The target is a bacterial DUF5615 domain-containing protein.

Target sequence: MPLMKRLRQMRILLDENFPLDFVKLCVADKMTVLYVHSLGWSGVKNGDLLRRAANVCEVFVTLDRNLEFQQNIKVLPFGVVVLCARSNRIADLAPHIDSLLKAASRVRLGKVEHVGRISAA

Starting antibody Fv, numbered sequentially along each chain: VH: QVQLVQSGAEVKKPGASVKVSCKASGYISDNFRIHWVRQAPGQGLEWMGYITLKLGFINYHQNFKDRVTMTRDTSISTAYMELSRLRSDDTAVYYCARMPTPTDDDPGPYPWGQGTTVTVSS VL: DIVMSQSPSSLSASVGDRVTITCKSSQSLYLSQYKQNFLAWYQQKPGKSPKLLIYWASSRQSGVPDRFSGSGSGTDFTLTISSLQPEDFATYYCQQYLNDHTFGQGTKLEIK

Predicted complex (target, then binder):
């Protein structure tokens, strides 16, 4: 049974909208980073994606700010981190890596944490 | 140490619904999932879906999503599976079970309920 | 859905025989981040609930005799019973739990 001493190792899943170069920068002690593309889940709709995520991660990380209005987050068996950035370009995402990983380490299942701010509209 | 105890056998007519209960006793984690599996006479195991007992997150298998409703009552640590618009080919033993889950820190045990026989006949 | 195919559908064997049952998945069940395969084996005797034997493709559940072993990775998996005992005549199922939880169709192991 002992899969890598899963205790204290948090598995986070990044959705398909993150560029691979950003995913590679998401490195933290006691975290395992999963990516929707590497799981073969590109194009999977949000409801089905969340059901699949429930099998593989404790935290789901997304650029989709509308997720919490489309899905019932409080029943999820994992936490959600929404990164609010100007774009999905690495230059707009990379400054938030530390805040993102910190939010991922503390978010509880069924909760949402938001990272970053879009400039006032 | 976790045990799953199911409600008793049911006889139903086509078109009716059946609701099977599964009571969990022992330690229940936040991500504790009750899976439902059925087995028609002489046939294999067919996974129907799961519900998280505390949170109520549900994953239905596509073949059942139009007719199955999974619910739970956290106050008595009980999950329910209701199958509607019953047909004769829904005659089966219905099991609840705990199954391996990589995201749960608790590695086991993985008990199955004793099974609930549902007979659908005219 | 990930389709699970077992082979053979049934077999006859004698006490003491070495028995091998195979299971193939339509998609890889291996995730490198876990360094594990999301594959389980179950045993079911007539009139009884299924019993977990093997998880993570090769890890034996507590209380399962060491004559049961699981092997394989990716899409191809094997359950081996090294010396068949009278209590081992049963139906065996593989199951993937990477995406949903689908079972193979089962392999019935009978006394010859």
């Amino acid at each position: 049974m002992p899969l890598m001493k899963r205790l204290r190792q948090m598995r986070i899943l990044l959705d398909e909208n993150f560029p691979l170069d950003f995913v590679k920068l998401c490195v933290a002690d006691k975290m395992t980073v999963l990516y929707v593309h590497s799981l073969g889940w590109s194009g999977v709709k949000n409801g089905d994606l969340l059901r699949r995520a429930a099998n593989v991660c404790e935290v789901f990380v997304t650029l989709d700010r509308n997720l919490e209005f489309q899905q019932n987050i409080k029943v999820l068996p994992f936490g959600v981190v929404v990164l609010c950035a100007r774009s999905n370009r690495i230059a707009d995402l990379a400054p938030h890596i530390d805040s993102l990983l910190k939010a991922a380490s503390r978010v509880r299942l069924g909760k949402v944490e938001h990272v970053g701010r879009i400039s006032a509209a | 140490q976790v045990q799953l105890v199911q409600s008793g056998a049911e006889v139903k007519k086509p078109g009716a619904s059946v609701k099977v209960s599964c009571k969990a006793s022992g330690y229940i984690s936040d991500n504790f999932r009750i899976h439902w599996v059925r087995q028609a006479p002489g046939q294999g195991l067919e996974w129907m879906g799961y519900i998280t007992l505390k949170l109520g997150f549900i994953n239905y298998h596509q073949n059942f999503k139009d007719r199955v409703t999974m619910t739970r009552d956290t106050s008595i640590s009980t999950a329910y599976m209701e199958l509607s618009r019953l047909r004769s080919d829904d005659t089966a033993v219905y099991y609840c079970a705990r199954m391996p889950t990589p995201t749960d820190d608790d590695p086991g045990p993985y008990p199955w309920g004793q099974g609930t026989t549902v007979t659908v006949s005219s | 859905d990930i389709v699970m195919s077992q082979s053979p559908s049934s077999l006859s064997a004698s006490v003491g025989d070495r028995v091998t049952i195979t299971c193939k998945s339509s998609q890889s069940l291996y995730l490198s981040q876990y360094k594990q395969n999301f594959l389980a084996w179950y045993q079911q005797k007539p009139g009884k609930s299924p019993k977990l034997l093997i998880y993570w493709a090769s890890s034996r559940q507590s209380g399962v005799p060491d004559r049961f072993s699981g092997s394989g990775s990716g899409t191809d998996f094997t359950l081996t019973i090294s010396s068949l005992q009278p209590e081992d005549f049963a139906t065996y199922y593989c199951q993937q739990y990477l995406n949903d939880h689908t079972f193979g169709q089962g392999t019935k192991l009978e006394i010859k």

None of these binders was made or tested, so all structures and binding effects are predictions.

## Trial 1

The first swaps were heavy-chain R33Y + light-chain L98G. Arg33, in CDR-H1, hydrogen-bonded to the target's Asn55 and Ala54 backbone, while Leu98, in CDR-L3, reached Asn55 through its own backbone.

The predicted effect was strongly negative, leaving the starting design as the baseline. No reliable pose emerged. Tyrosine may have failed to replace arginine's bonds, or glycine may have loosened its loop.

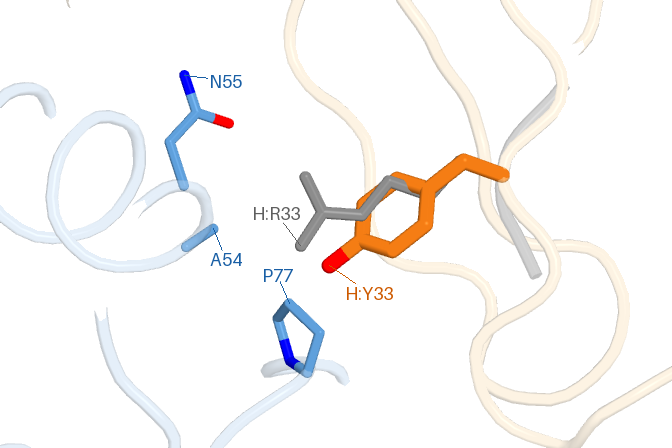
Heavy-chain R33Y laid onto the baseline pose, with the old side chain gray, the new one orange, and target Ala54, Asn55 and Pro77 blue. These views use one predicted model apiece and draw its polar contacts as dashes; the discussion ignores those that don't recur across predictions.

## Trial 2

Heavy-chain D104F put an aromatic ring in place of a CDR-H3 aspartate that had no consistent target contact.

The variant was inferior by the score, and its placement was uncertain. The contacts do not explain the drop.

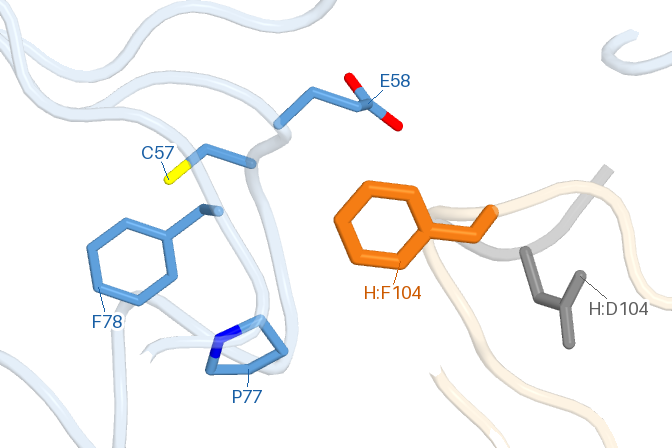
Heavy-chain D104F with target Cys57, Glu58, Pro77 and Phe78.

## Trial 3

Heavy-chain Y50P replaced a CDR-H2 tyrosine that only grazed target Ala54 and Asn55.

This swap had a negative predicted effect and gave no dependable pose. With little direct contact to lose, the cost may have come from altered support for the surrounding loops.

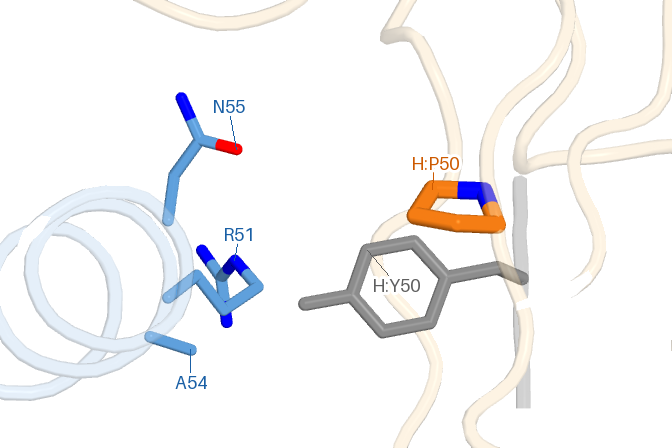
Heavy-chain Y50P with target Arg51, Ala54 and Asn55.

## Trial 4

Heavy-chain N59H + T103Q enlarged both residues. Asn59, in CDR-H2, rested against target Arg51, and Thr103, in CDR-H3, against target Val56 and Cys57.

By the score the pair was far inferior, and it could not be placed with confidence. Histidine may have crowded Arg51, or glutamine's polar tip may have suited the nonpolar patch poorly.

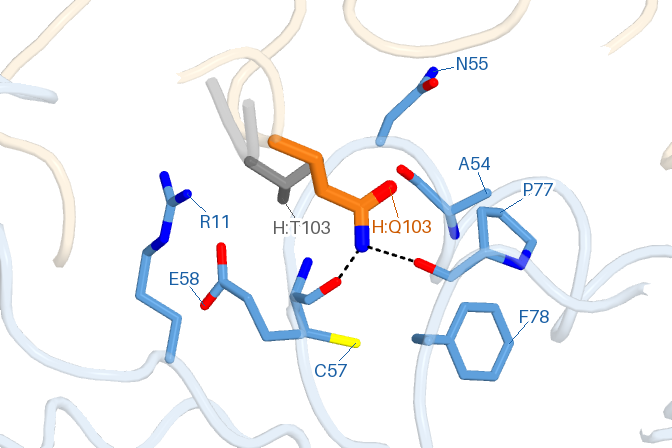
Heavy-chain T103Q with target Arg11, Asn55, Cys57 and Glu58.

## Trial 5

Next came heavy-chain N31Y + light-chain Y34V. Asn31, in CDR-H1, brushed target Pro77. Tyr34, in CDR-L1, lay against target Leu3, Arg11 and Val56 and hydrogen-bonded to the Val56 backbone.

The predicted effect was roughly neutral, and the baseline stayed. Tyr31 reached target Leu109, while Val34 kept only Arg11. A gain may have offset a loss, or neither change mattered much.

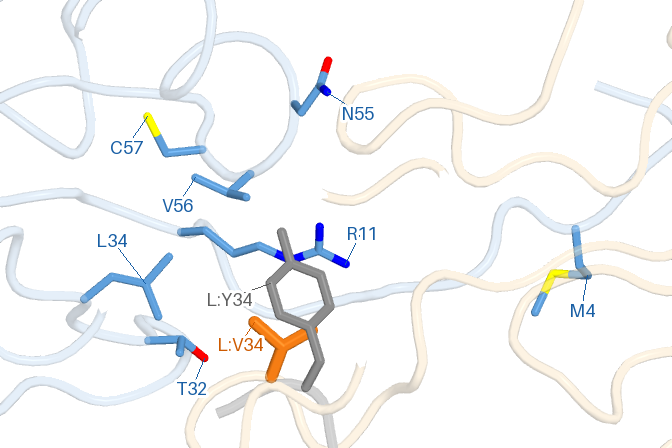
Light-chain Y34V with target Arg11, Leu34 and Val56.

## Trial 6

This trial combined heavy-chain F57I + light-chain S59Y. Phe57, in CDR-H2, nestled among target Arg51, Ala54, Val75, Leu76 and Pro77. Ser59, in CDR-L2, made no lasting contact.

The result was far inferior by the score, with no trustworthy pose. Losing a broad ring from a largely hydrophobic surface seems the likelier cause, though the light-chain swap may have contributed.

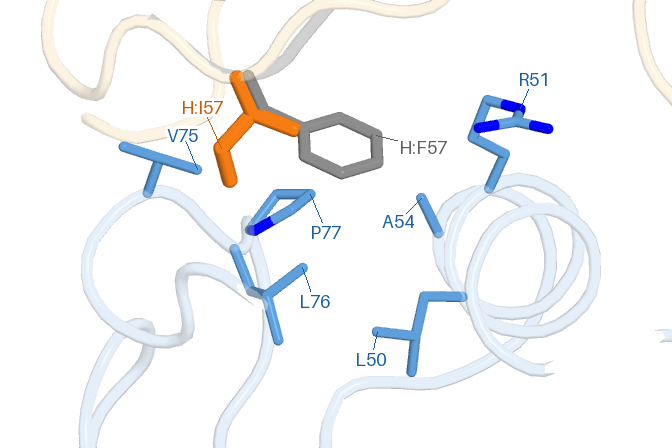
Heavy-chain F57I laid onto the baseline pose, with target Arg51, Val75, Leu76 and Pro77.

## Trial 7

Light-chain L31Y changed the CDR-L1 leucine that leaned on target Leu39.

Its predicted effect was strongly negative, and the complex could not be modelled reliably. The site probably suits a compact aliphatic side chain better than a bulky ring with a polar tip.

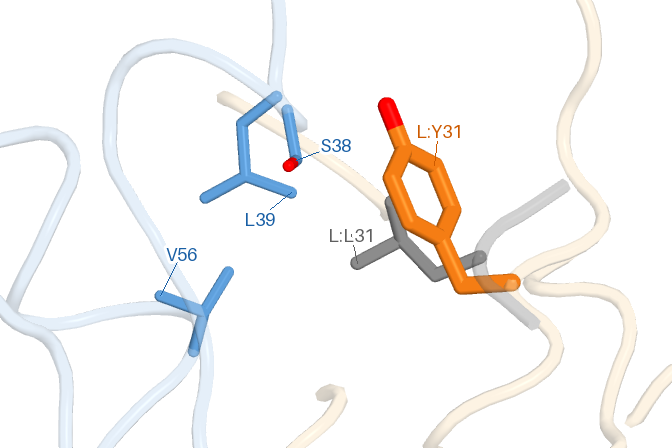
Light-chain L31Y with target Ser38, Leu39 and Val56.

## Trial 8

Light-chain Y34K + Y55F replaced the tyrosine touching target Leu3, Arg11 and Val56, along with a framework tyrosine that had no regular target contact.

The pair proved far inferior by the score, leaving the pose unresolved. Lysine's positive charge may have been repelled by Arg11, although the framework swap was not tried separately.

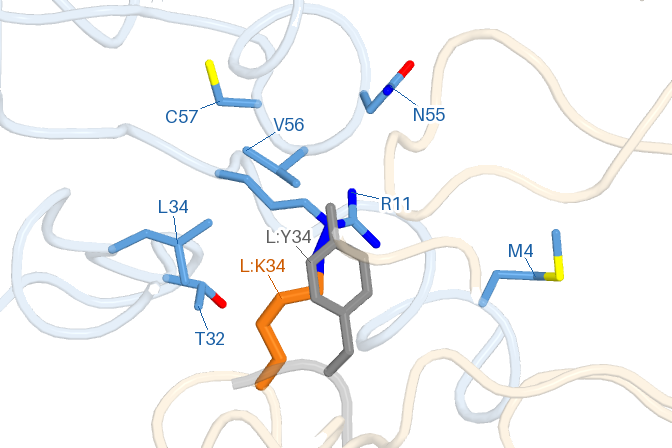
Light-chain Y34K with target Arg11, Leu34 and Val56.

## Trial 9

Heavy-chain P102G + D105R altered CDR-H3. Pro102 lightly touched target Arg11 and Asn55, and Asp105 had no steady partner on the target.

The predicted effect was positive, and both swaps entered the baseline. Gly102 formed a backbone-to-backbone hydrogen bond with Asn55. Arg105 lay against target Arg8 and made a salt bridge with target Glu58. Elsewhere, heavy-chain Leu55 lost target Pro77, and heavy-chain Phe57 lost target Ala54.

Unlike proline, glycine has a flexible backbone with a free NH, while arginine complements glutamate's charge. Either could explain the gain.

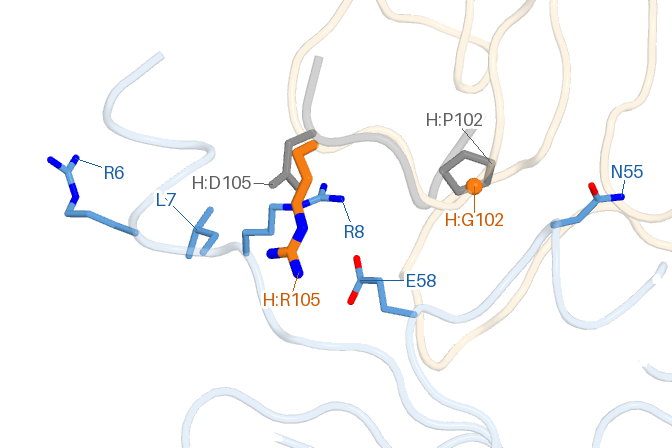
Heavy-chain P102G + D105R with target Arg8, Asn55 and Glu58.

## Trial 10

Heavy-chain T103D introduced a negative charge where threonine sat against target Val56 and Cys57.

Against the new baseline, the predicted effect was strongly negative, and no convincing pose appeared. Pulling a carboxylate out of water is costly, and nearby target Glu58 may have added repulsion.

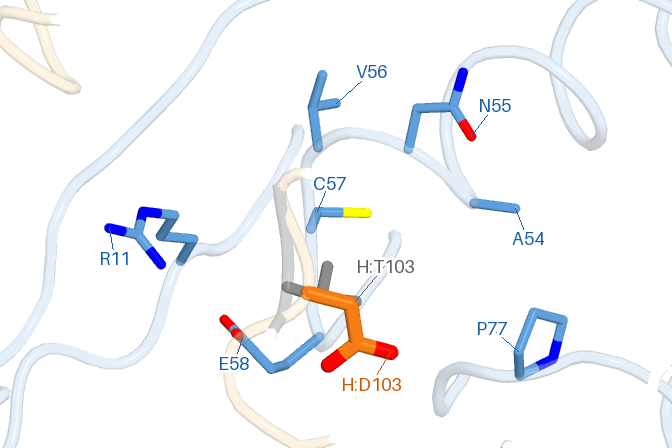
Heavy-chain T103D with target Val56, Cys57 and Glu58.

## Trial 11

Heavy-chain Y50F + G102A removed a hydroxyl from the tyrosine skimming target Ala54 and Asn55, and added a methyl to the glycine bonded to the Asn55 backbone.

This combination was inferior by the score. Phe50 still grazed Asn55, but the Ala102 backbone bonded to target Arg11 instead. Heavy-chain Phe57 regained Ala54, light-chain Asp100 formed a salt bridge with target Arg51, and light-chain Tyr34 lost its packing against target Val56. Alanine may have restricted the loop, or the hydroxyl may have had a supporting role.

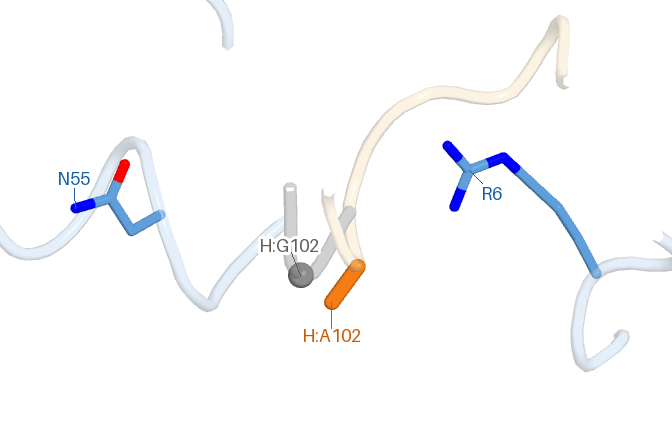
Heavy-chain G102A with target Arg6 and Asn55.

## Trial 12

Heavy-chain N59Y + R105D replaced the asparagine beside target Arg51 and reverted the arginine that engaged target Arg8 and Glu58.

A large negative predicted effect followed. Tyr59 kept the Arg51 contact, while Asp105 made a salt bridge with target Arg11 but sat close to Glu58. Heavy-chain Arg33, Leu55 and Phe57 picked up contacts with target Asn55, Pro77 and Ala54, respectively, and light-chain Leu98 lost its bond to Asn55. Repulsion from Glu58 is a plausible cause, but so is the added bulk at position 59.

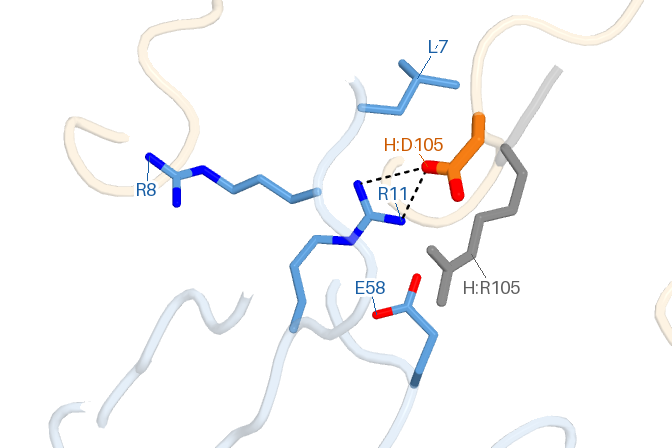
Heavy-chain R105D with target Arg8, Arg11 and Glu58.

## Trial 13

Heavy-chain F57Q substituted a polar amide for the ring lying against target Arg51, Val75, Leu76 and Pro77.

This lone swap was far inferior by the score and yielded no reliable placement. Together with the earlier isoleucine variant, it suggests that this patch favors a flat, hydrophobic ring.

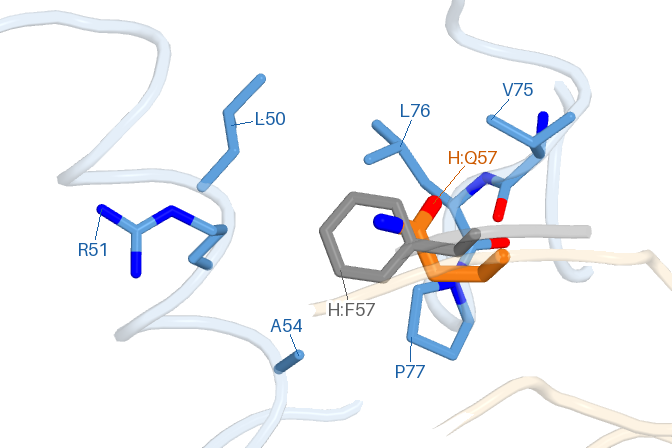
Heavy-chain F57Q with target Arg51, Val75, Leu76 and Pro77.

## Trial 14

Light-chain L31I + Q33E changed CDR-L1, where Leu31 touched target Leu39, and Gln33 touched target Thr32 and Leu34.

The pair was superior by the score and became the baseline. Ile31 retained Leu39, and Glu33 kept only Leu34. Isoleucine may have fitted more snugly, or glutamate may have suited the target's net positive charge, but no new contact accounted for the gain.

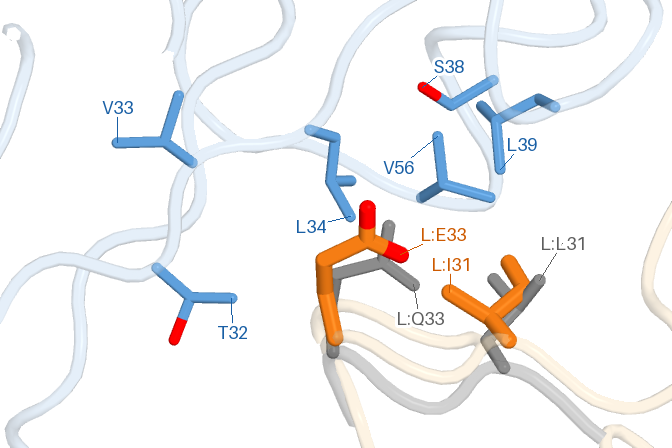
Light-chain L31I + Q33E with target Thr32, Leu34 and Leu39.

## Trial 15

The swaps here were heavy-chain T103L + light-chain L98F. Thr103 now touched target Val56, Cys57 and Glu58, and the Leu98 backbone bonded to target Asn55.

The score was essentially unchanged, so neither swap was kept. Leu103 met target Arg11, Val56 and Cys57. Phe98 preserved the backbone bond and reached target Trp41, while the light-chain Tyr97 backbone gained a bond to Asn55. Both sites seemed to tolerate larger nonpolar residues, at least together.

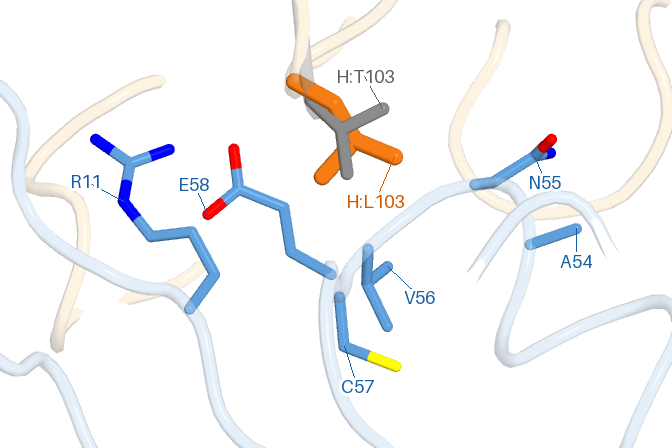
Heavy-chain T103L with target Arg11, Val56 and Cys57.

## Trial 16

Light-chain Y34I replaced a tyrosine that by now lay against target Arg11, Leu34 and Val56, still hydrogen-bonded to the Val56 backbone.

The predicted effect was positive, and the swap was kept. Ile34 held on to Arg11 and Leu34 but gave up Val56. The heavy-chain Thr103 backbone gained a hydrogen bond to target Arg8, whose positive charge also came close to heavy-chain Arg105. Tyrosine's hydrogen bond was apparently dispensable. Isoleucine may have offered more reach than valine without lysine's charge.

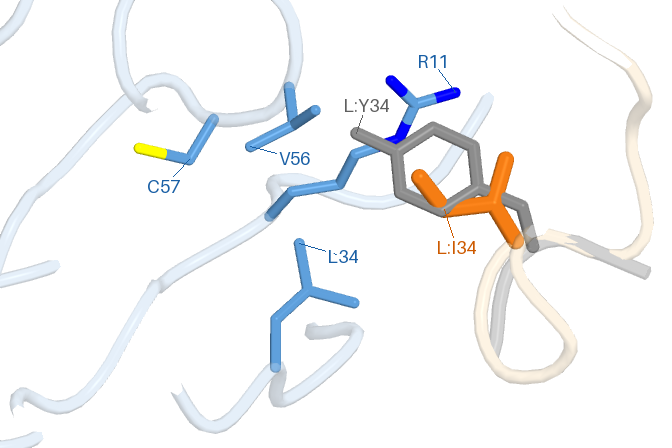
Light-chain Y34I with target Arg11, Leu34 and Val56.

## What the predictions favor

The best design carried heavy-chain P102G + D105R and light-chain L31I + Q33E + Y34I. It was far superior to the start by the score, with a confidently predicted interface.

Final sequence: VH: QVQLVQSGAEVKKPGASVKVSCKASGYISDNFRIHWVRQAPGQGLEWMGYITLKLGFINYHQNFKDRVTMTRDTSISTAYMELSRLRSDDTAVYYCARMPTGTDRDPGPYPWGQGTTVTVSS VL: DIVMSQSPSSLSASVGDRVTITCKSSQSLYISEIKQNFLAWYQQKPGKSPKLLIYWASSRQSGVPDRFSGSGSGTDFTLTISSLQPEDFATYYCQQYLNDHTFGQGTKLEIK

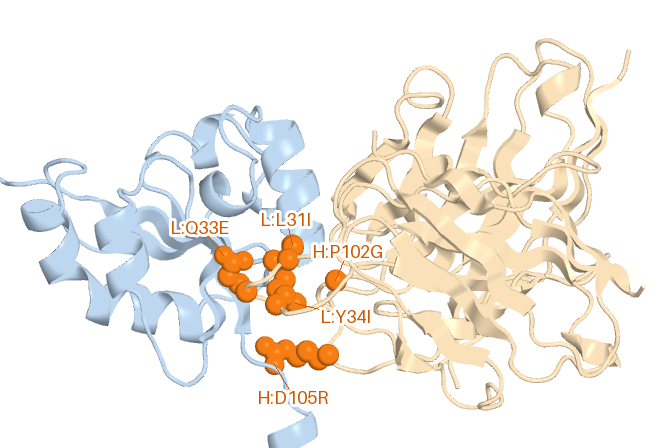
The whole final complex, with the target pale blue, the binder pale orange and the side chains that differ from the start as orange spheres.

On the heavy chain, the predictions favor an aromatic Phe57 against target Arg51, Val75, Leu76 and Pro77, and threonine or possibly leucine at 103 against target Val56 and Cys57. Paired swaps give more tentative support to Arg33 for hydrogen bonding to target Ala54 and Asn55, and to a compact Asn59 beside Arg51.

In CDR-H3, they favor flexible Gly102 together with positive Arg105, though the partners shifted. In the final model, Gly102 bonded to target Arg11, and Arg105 to the target Arg8 backbone, without the Glu58 salt bridge.

On the light chain, they favor isoleucine at 34 against target Arg11 and Leu34, and an aliphatic residue at 31 against target Leu39, with Ile31 and Glu33 supported as a pair. Position 98 reaches target Asn55 through its backbone and appears to accept leucine or phenylalanine.

The clearest things to avoid are glutamine at heavy-chain 57, aspartate at heavy-chain 103 and tyrosine at light-chain 31, with lysine at light-chain 34 also suspect. The predictions likewise disfavor proline at heavy-chain 50 and phenylalanine at heavy-chain 104, so a residue with little target contact is not necessarily free to change.